# Editing a nanobody against a GntR family regulator

The target is a GntR family transcriptional regulator from Eubacteriales, possibly just one domain of it.

Target sequence: MFSIDVSGREPIYIQIEKSIIKFINLGIYEENSPLPSVRSLAMELGINPNTVSKAYRDLEQQGVIYTIAGKGVFVNKTELESVHEKIASQIKAVVSDAKMAGMNKNDVVDIVNGVWRKSDD

Starting nanobody, numbered sequentially along the chain: QVQLQESGGGSVQAGGSLTLSCAASGYTGSIVIMGWFRQAPGKENEGVAAIGVRRGGATYADSVKGRFTISRDNAKDTVYLRMNSLKPEDTAIYYCASATVTPPTTRMYDYWGQGTQVTVSS

Modelled complex:
Amino acid sequence: MFSIDVSGREPIYIQIEKSIIKFINLGIYEENSPLPSVRSLAMELGINPNTVSKAYRDLEQQGVIYTIAGKGVFVNKTELESVHEKIASQIKAVVSDAKMAGMNKNDVVDIVNGVWRKSDD
Amino acid sequence: QVQLQESGGGSVQAGGSLTLSCAASGYTGSIVIMGWFRQAPGKENEGVAAIGVRRGGATYADSVKGRFTISRDNAKDTVYLRMNSLKPEDTAIYYCASATVTPPTTRMYDYWGQGTQVTVSS
Repeated sequence: MFSIDVSGREPIYIQIEKSIIKFINLGIYEENSPLPSVRSLAMELGINPNTVSKAYRDLEQQGVIYTIAGKGVFVNKTELESVHEKIASQIKAVVSDAKMAGMNKNDVVDIVNGVWRKSDD
Repeated sequence: QVQLQESGGGSVQAGGSLTLSCAASGYTGSIVIMGWFRQAPGKENEGVAAIGVRRGGATYADSVKGRFTISRDNAKDTVYLRMNSLKPEDTAIYYCASATVTPPTTRMYDYWGQGTQVTVSS
């Protein structure tokens, strides 16, 4: 499920953003579903509310979530294929770089298999 | 209020299969996610699987991925956990839970069933 690594190298607000995007991409966080309030999420994670607020502002600026004044924060409508196409382009670019650097196809495929097997989703 | 009722627990030999059911009743219109959790003796509560109630997107713990399948009946309000290739490590009390917000953590699931025992013997 959702977890934060306070000892990790990534800023906590980035970890929050990535986790929300991940679950939206998996289809478990569905469009128009309410997210927890900034205060509730910060209390649950044991972190500063400003950290959650920063993550929510970034996600809203990206169009991933939206706010209705007086009602809360919600998952925005995202066309799943559009998100998949964007991610596919990024994968293609990284794989092209790996190929140019002399990695063989099997090395790249082994990495892919490892990620898929070990992902907590 | 929402009430959740688990069923389908029991004893099975390692390698066997079980299917758990969770029927939701009461004021269910606000539910956005349903999930299965388990607590083995001496262990903390662990998320097993979760499903979005409209489109059925699912996520799984690594320890059960490829063996367990969460699904929802199109008639609504019932969620299933099909458990294949069961191991003794899967022995636990299994709880159904539901959430009215997109829950990042176990505590943000609002309603819980009473639990059903699954025992997998060697």

All structures here are computed, and each edit's effect is inferred from the predicted interface rather than measured.

## CDR3 and the flank of CDR2

What does T102N in CDR3 do to the starting design, our first template? It ranks worse. T102 packs against target Y29 and S33 and hydrogen-bonds to the backbone of target P34. Asparagine keeps the Y29 and P34 contacts, hydrogen-bonds to S33 and reaches target L35. These contacts do not explain the decline, and the template keeps threonine.

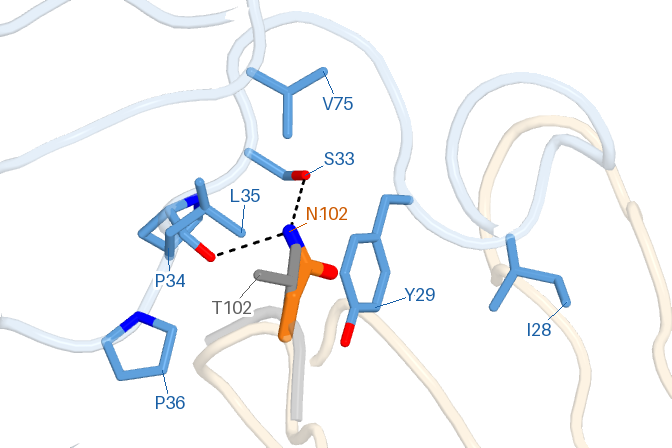
T102N near target Y29, S33 and P34, with the old side chain gray, the new one orange and target residues blue. Only one of the repeated predictions is pictured each time, with dashes for its possible hydrogen bonds; some don't hold up in repeat predictions, and the text doesn't count them.

How does A58P in CDR2 fare? It is strongly disfavored by the calculation. A58 only grazes target L26, yet with proline the nanobody has no reliable predicted pose. Proline restricts the backbone and lacks an amide hydrogen, so the cause may lie in the shape of CDR2.

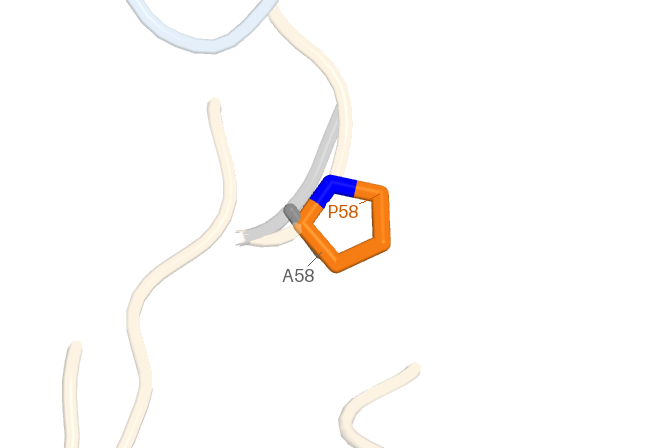
A58P laid onto the template's pose, with no target residue close enough to draw.

What happens with P104R in CDR3? Predicted affinity decreases sharply. P104 packs against target F2 and L41 and makes a backbone hydrogen bond with F2. Arginine keeps L41 and hydrogen-bonds to target S19, but loses F2. The pose shifts, costing binder T102 a hydrogen bond to target P34 and binder T105 its packing on target E44. A charged group probably sits poorly in these largely nonpolar surroundings.

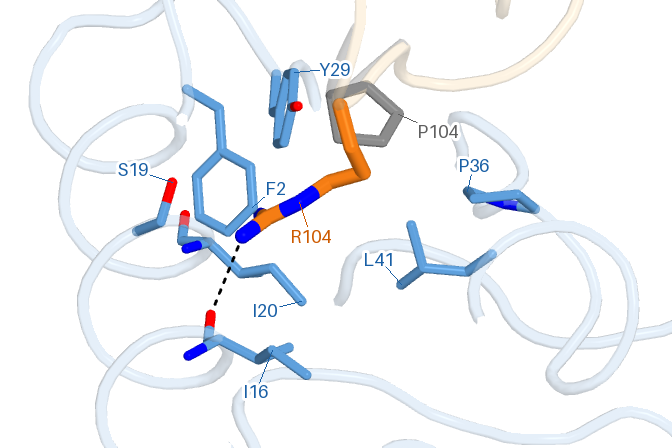
P104R among target F2, S19, I20 and L41.

Where does T59I in CDR2 leave the design? It ranks about the same, so the template stands. Threonine packs against target I28, while isoleucine also reaches target M1, F23 and L26. A nonpolar side chain suits these neighbors, but the broader contact brings no clear predicted gain.

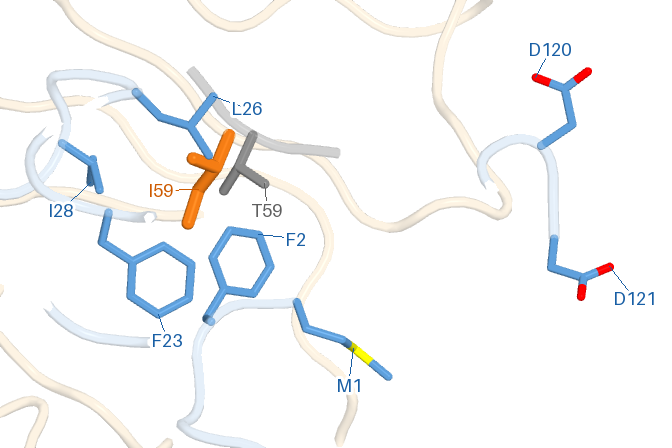
T59I beside target M1, F23, L26 and I28.

What comes of V101I/P103D in CDR3? The variant ranks far worse, with no dependable pose. In the template, V101 rests on target P34 and P103 lightly brushes target Y29. Extra bulk at 101 could be responsible, as could trading a rigid proline for a flexible, charged residue, but this trial cannot separate the two.

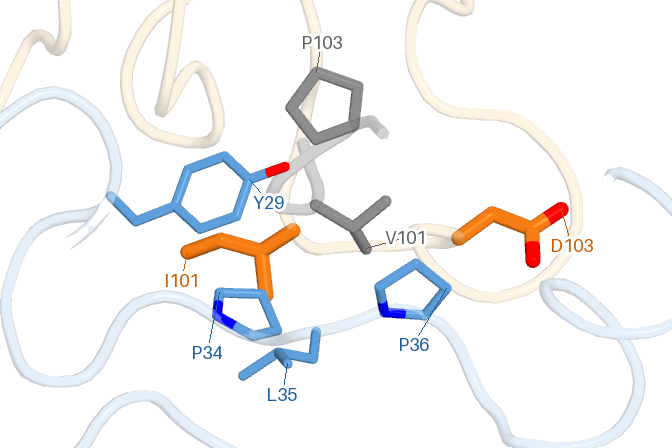
V101I/P103D laid onto the template's pose, near target Y29, P34, L35 and P36.

How does the design respond to G57S in CDR2? Computed binding goes down. Glycine skims target L26, G27 and I28, whereas serine packs on G27 and makes a backbone hydrogen bond to target E30. The added contacts do not account for the result. Perhaps the loop prefers a backbone shape that glycine adopts more easily.

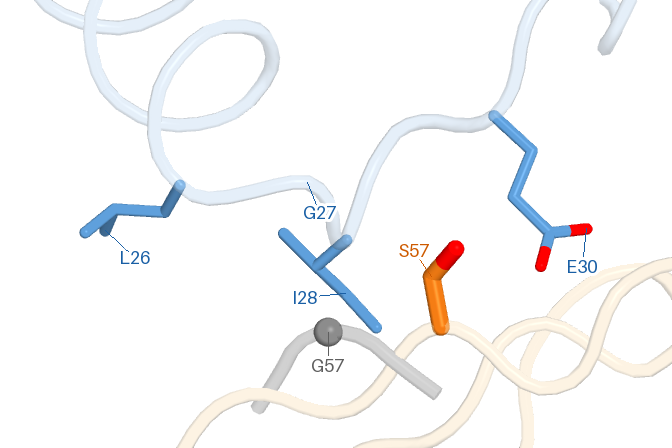
G57S next to target L26, G27, I28 and E30.

## The target's nonpolar patch and its rim

What is the effect of P104L in CDR3? The variant is a better predicted binder and becomes the template. Leucine gives up proline's backbone hydrogen bond with target F2, but still packs against F2 and target L41 and extends to target I20. Binder M108 also moves its packing from target S40 to L41. Taken with the arginine result, this suggests that the site rewards extra reach when the side chain is nonpolar.

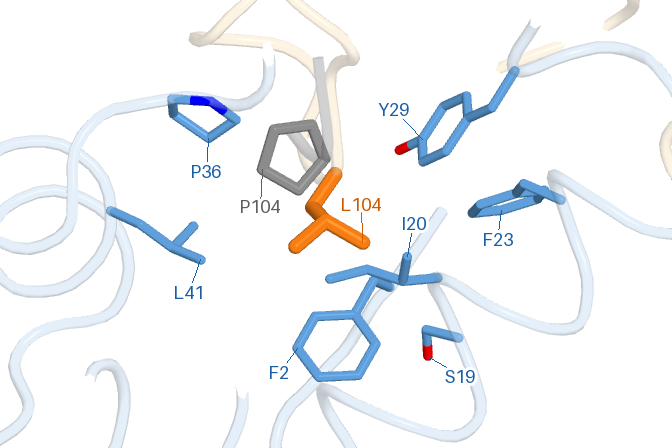
P104L among target F2, I20, F23 and L41.

How does I33W in CDR1 turn out? It ranks much worse. Isoleucine packs against both target I28 and Y29, and tryptophan keeps only I28. Nearby, binder V32 moves from target S33 to P34. Both side chains are hydrophobic, so the likelier problem is shape: the broad indole ring may not fit where a compact, branched group does.

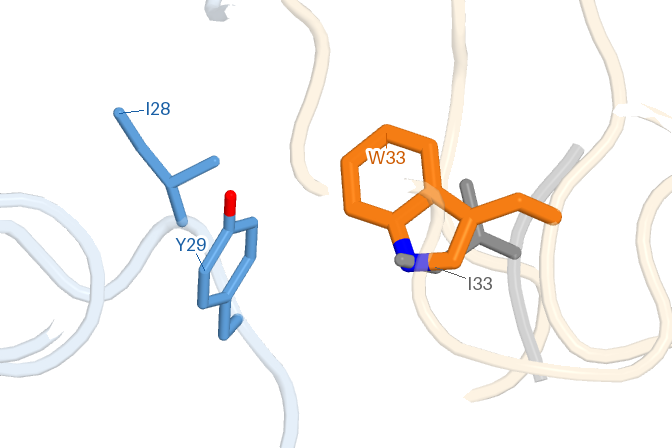
I33W against target I28 and Y29.

What follows from T105R in CDR3? Predicted affinity is essentially unchanged, and threonine stays. T105 packs on target E44 and hydrogen-bonds to it. Arginine packs on target I4, E44 and L45 and bonds to the E44 backbone, without forming a salt bridge. Binder I33 and A50 gain target M1, and binder F37 gains target F2. However, binder L104 loses F2 and binder T102 loses a hydrogen bond to target P34, so gains and losses may cancel.

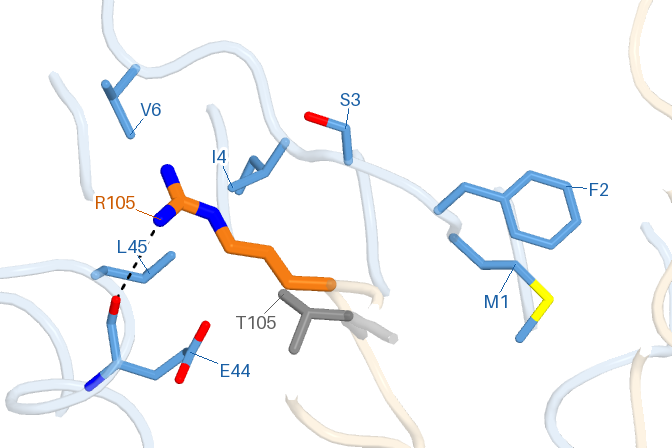
T105R near target I4, E44 and L45.

## CDR2 along target L26 to E30

What does R54V in CDR2 do? It makes a poorer predicted binder. Valine preserves the backbone hydrogen bond to target E30 and adds packing against it, so no lost contact explains the drop. Arginine's positive charge may still help near target E30 and E31, and it did form a salt bridge with E30 in the starting design.

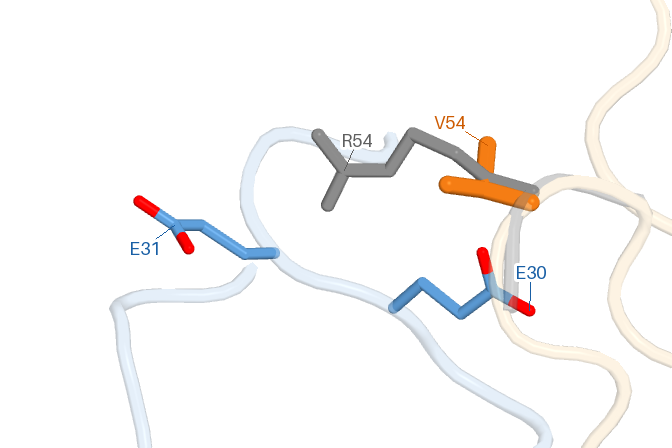
R54V beside target E30 and E31.

How is G52L in CDR2 received? The calculation strongly disfavors it and settles on no trustworthy pose. G52 makes only glancing contact with target I28 and E30. A glycine this close to the target may matter for the room it leaves, and leucine could crowd either the target or its own loop.

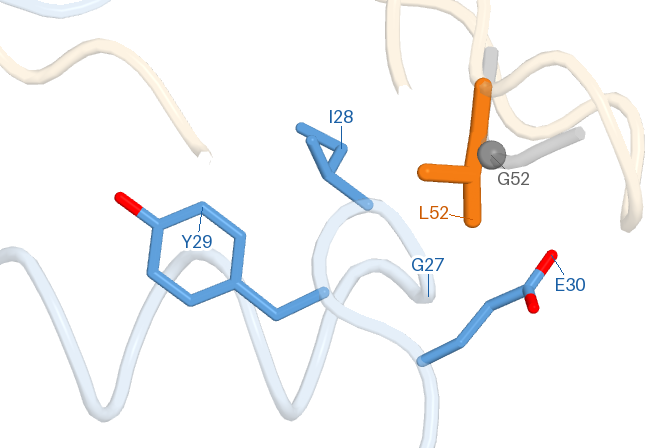
G52L facing target G27, I28, Y29 and E30.

What about A58V in CDR2? Computed binding holds about level, and the template is retained. Like alanine, valine hardly meets target L26. Since a branched side chain is tolerated here, the earlier proline result more plausibly reflects backbone geometry than size.

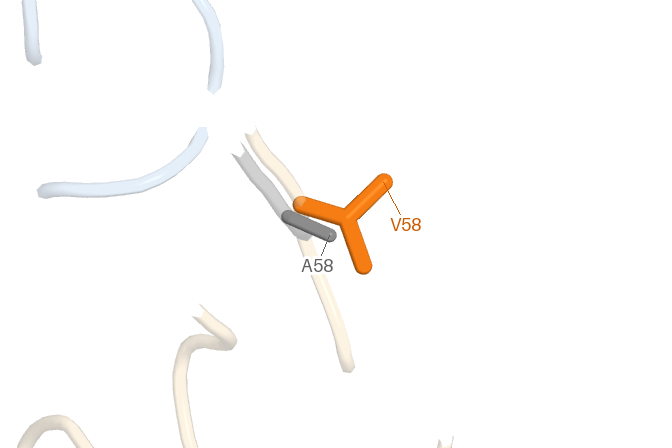
A58V, with no target residue near enough to be shown.

## CDR3 and the target's N terminus

Where does T102F in CDR3 lead? Computed binding falls steeply. Phenylalanine keeps the packing on target Y29 and the backbone pairing with target P34, and adds target I20, F23 and L35. It cannot, however, make threonine's side-chain hydrogen bond to the P34 backbone. That bond, or a compact shape, seems to matter more than additional hydrophobic contact.

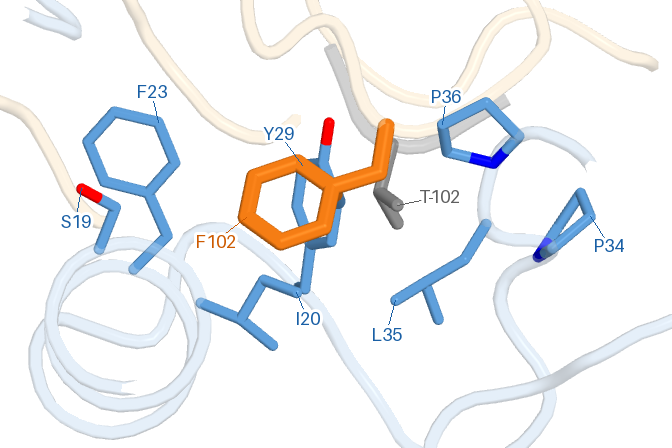
T102F among target I20, F23, Y29, P34 and L35.

What results from A58T/T106R, spanning CDR2 and CDR3? Predicted affinity increases, and both edits enter the template. T58 remains peripheral, just brushing target L26 and I28. T106 had no stable target contact, whereas R106 makes a backbone hydrogen bond with target F2. Binder I33 and A50 gain target M1, and binder F37 picks up F2 as binder L104 releases it.

The target's N terminus may be better anchored, although similar packing changes brought no benefit with T105R. The new bond is between backbones, so it does not show that arginine's charge matters, and neither edit can be credited alone.

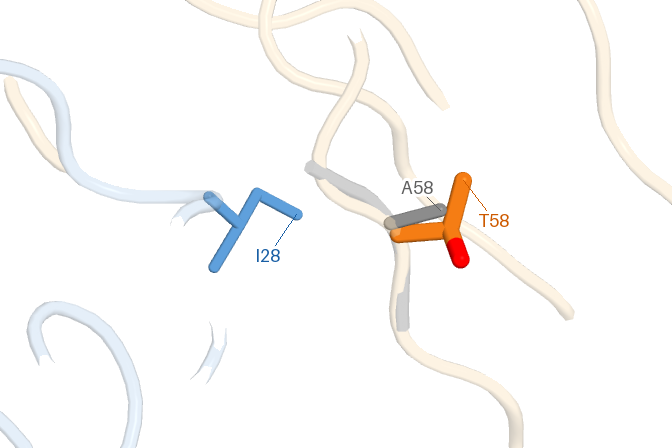
A58T near target I28.

What does T102N do on this template? Here it ranks better and is carried forward. Asparagine keeps threonine's packing on target Y29 and backbone pairing with target P34. It adds packing on P34, a further hydrogen bond to the P34 backbone and another to target S33. Binder L104 gains target P36, while binder V32, G56 and T59 lose contacts with target S33, E30 and I28, respectively.

The same edit ranked worse before P104L and A58T/T106R were present. One possible reason is that threonine then already made the extra bond to P34, which it lacks in this template, so asparagine now has more to offer.

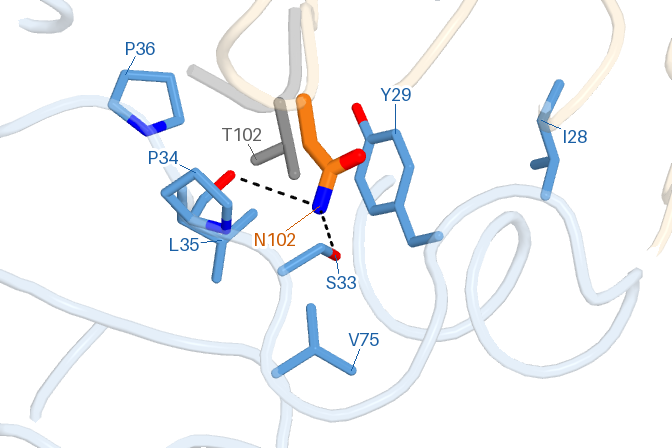
T102N beside target Y29, S33, P34 and L35.

How does P103Q/R106S in CDR3 compare? It is a far poorer predicted binder. Glutamine keeps proline's backbone hydrogen bond to target Y29 but not its packing on target M1, and serine loses the backbone bond with target F2. The pose shifts: binder I33 leaves M1, binder F37 and A50 leave F2, and CDR2 gains contacts around target G27. Release of the target's N terminus is a plausible cause, though either edit could be behind it.

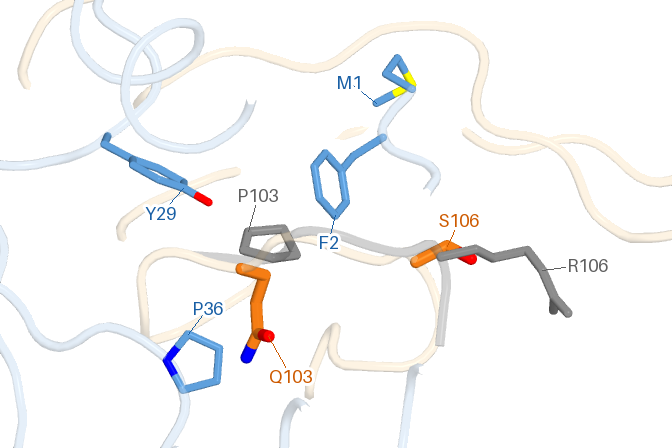
P103Q/R106S near target M1, F2, Y29 and P36.

What happens with N102Y in CDR3? Predicted affinity drops a long way. Tyrosine packs against target I28, Y29, S33, L35 and V75 and hydrogen-bonds to the backbones of target I28 and E30. The backbone pairing with target P34 survives, but asparagine's other bonds to S33 and P34 disappear. Binder I33 and P103 also lose target M1, and binder L104 loses its backbone bond with target S3. As with phenylalanine, a large ring seems a poor substitute for a small polar group, however much surface it touches.

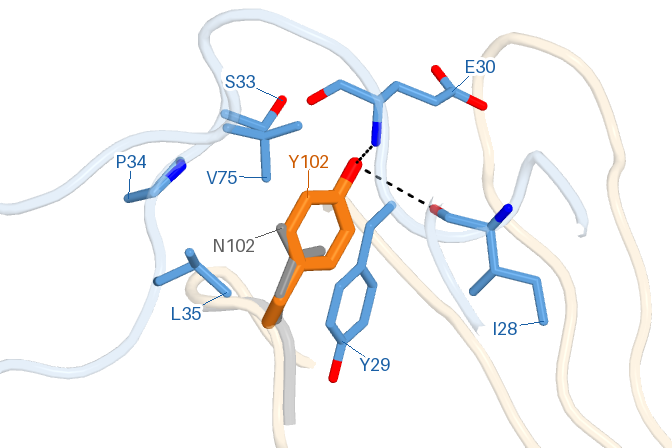
N102Y among target I28, Y29, E30, S33, P34, L35 and V75.

How does A50W/R107K, in CDR2 and CDR3, fare? The pair is disfavored by the calculation. A50 packs against target M1 and F2, while tryptophan keeps only M1. Lysine still packs on target E44 but lacks arginine's salt bridge. Binder I33 and T59 also lose M1, and binder F37 loses F2. Crowding at the target's N terminus and the missing salt bridge are both reasonable explanations, and the trial does not distinguish them.

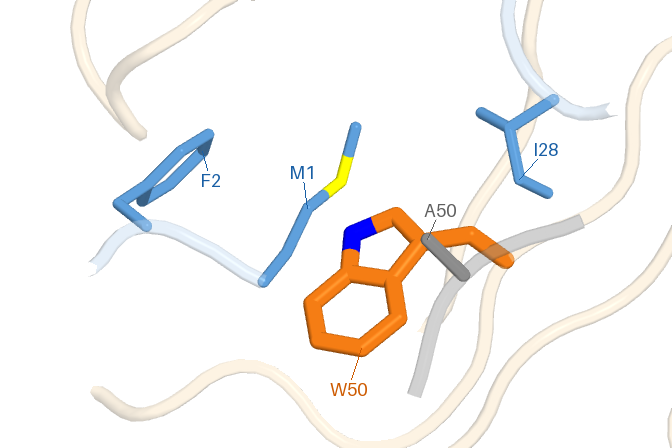
A50W near target M1, F2 and I28.

## The whole interface

The best design carries A58T/T102N/P104L/T106R. It ranks far better than the starting nanobody, and its interface is predicted with confidence.

Final sequence: QVQLQESGGGSVQAGGSLTLSCAASGYTGSIVIMGWFRQAPGKENEGVAAIGVRRGGTTYADSVKGRFTISRDNAKDTVYLRMNSLKPEDTAIYYCASATVNPLTRRMYDYWGQGTQVTVSS

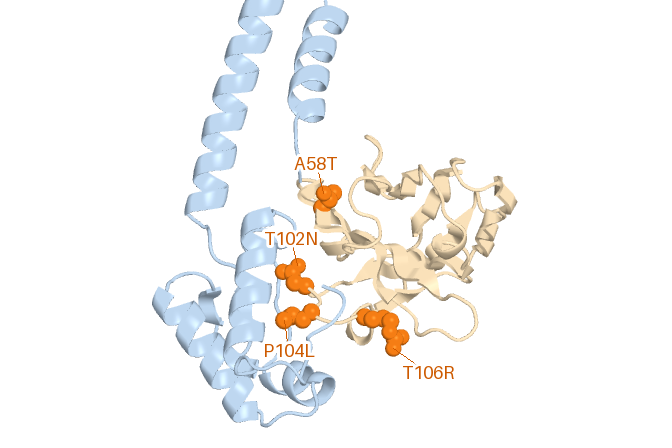
The final complex, with the target pale blue, the binder pale orange and side chains that differ from the start as orange spheres.

The predictions favor a binder whose CDR3 carries much of the interface. Position 102 is best served by a small polar side chain that hydrogen-bonds around target S33 and P34, with asparagine preferred only in the later background. Position 104 favors leucine, which in the final design packs against target I4, P36 and L41. Binder V101 and M108 add nonpolar packing nearby, while binder T105 and R107 meet target E44 with a hydrogen bond and a salt bridge.

In the favored model, the backbones of binder L104 and R106 pair with target S3 and F2, and binder I33, F37, A50, T59 and P103 pack around target M1 and F2. In CDR2, R54 and R55 hold target E30 through backbone hydrogen bonds, and R55 forms a salt bridge with target E81. The calculation prefers glycine at binder positions 52 and 57 and arginine at 54, and it tolerates some variation at 58, 59 and 105.

The predictions argue against aromatic rings at binder positions 33 and 102, arginine at 104 and proline at 58. Replacing P103, A50, V101, R106 or R107 also calls for caution, although those replacements were tried only in pairs. Across these models, suitable size and chemistry at each site appear to matter more than touching more of the target.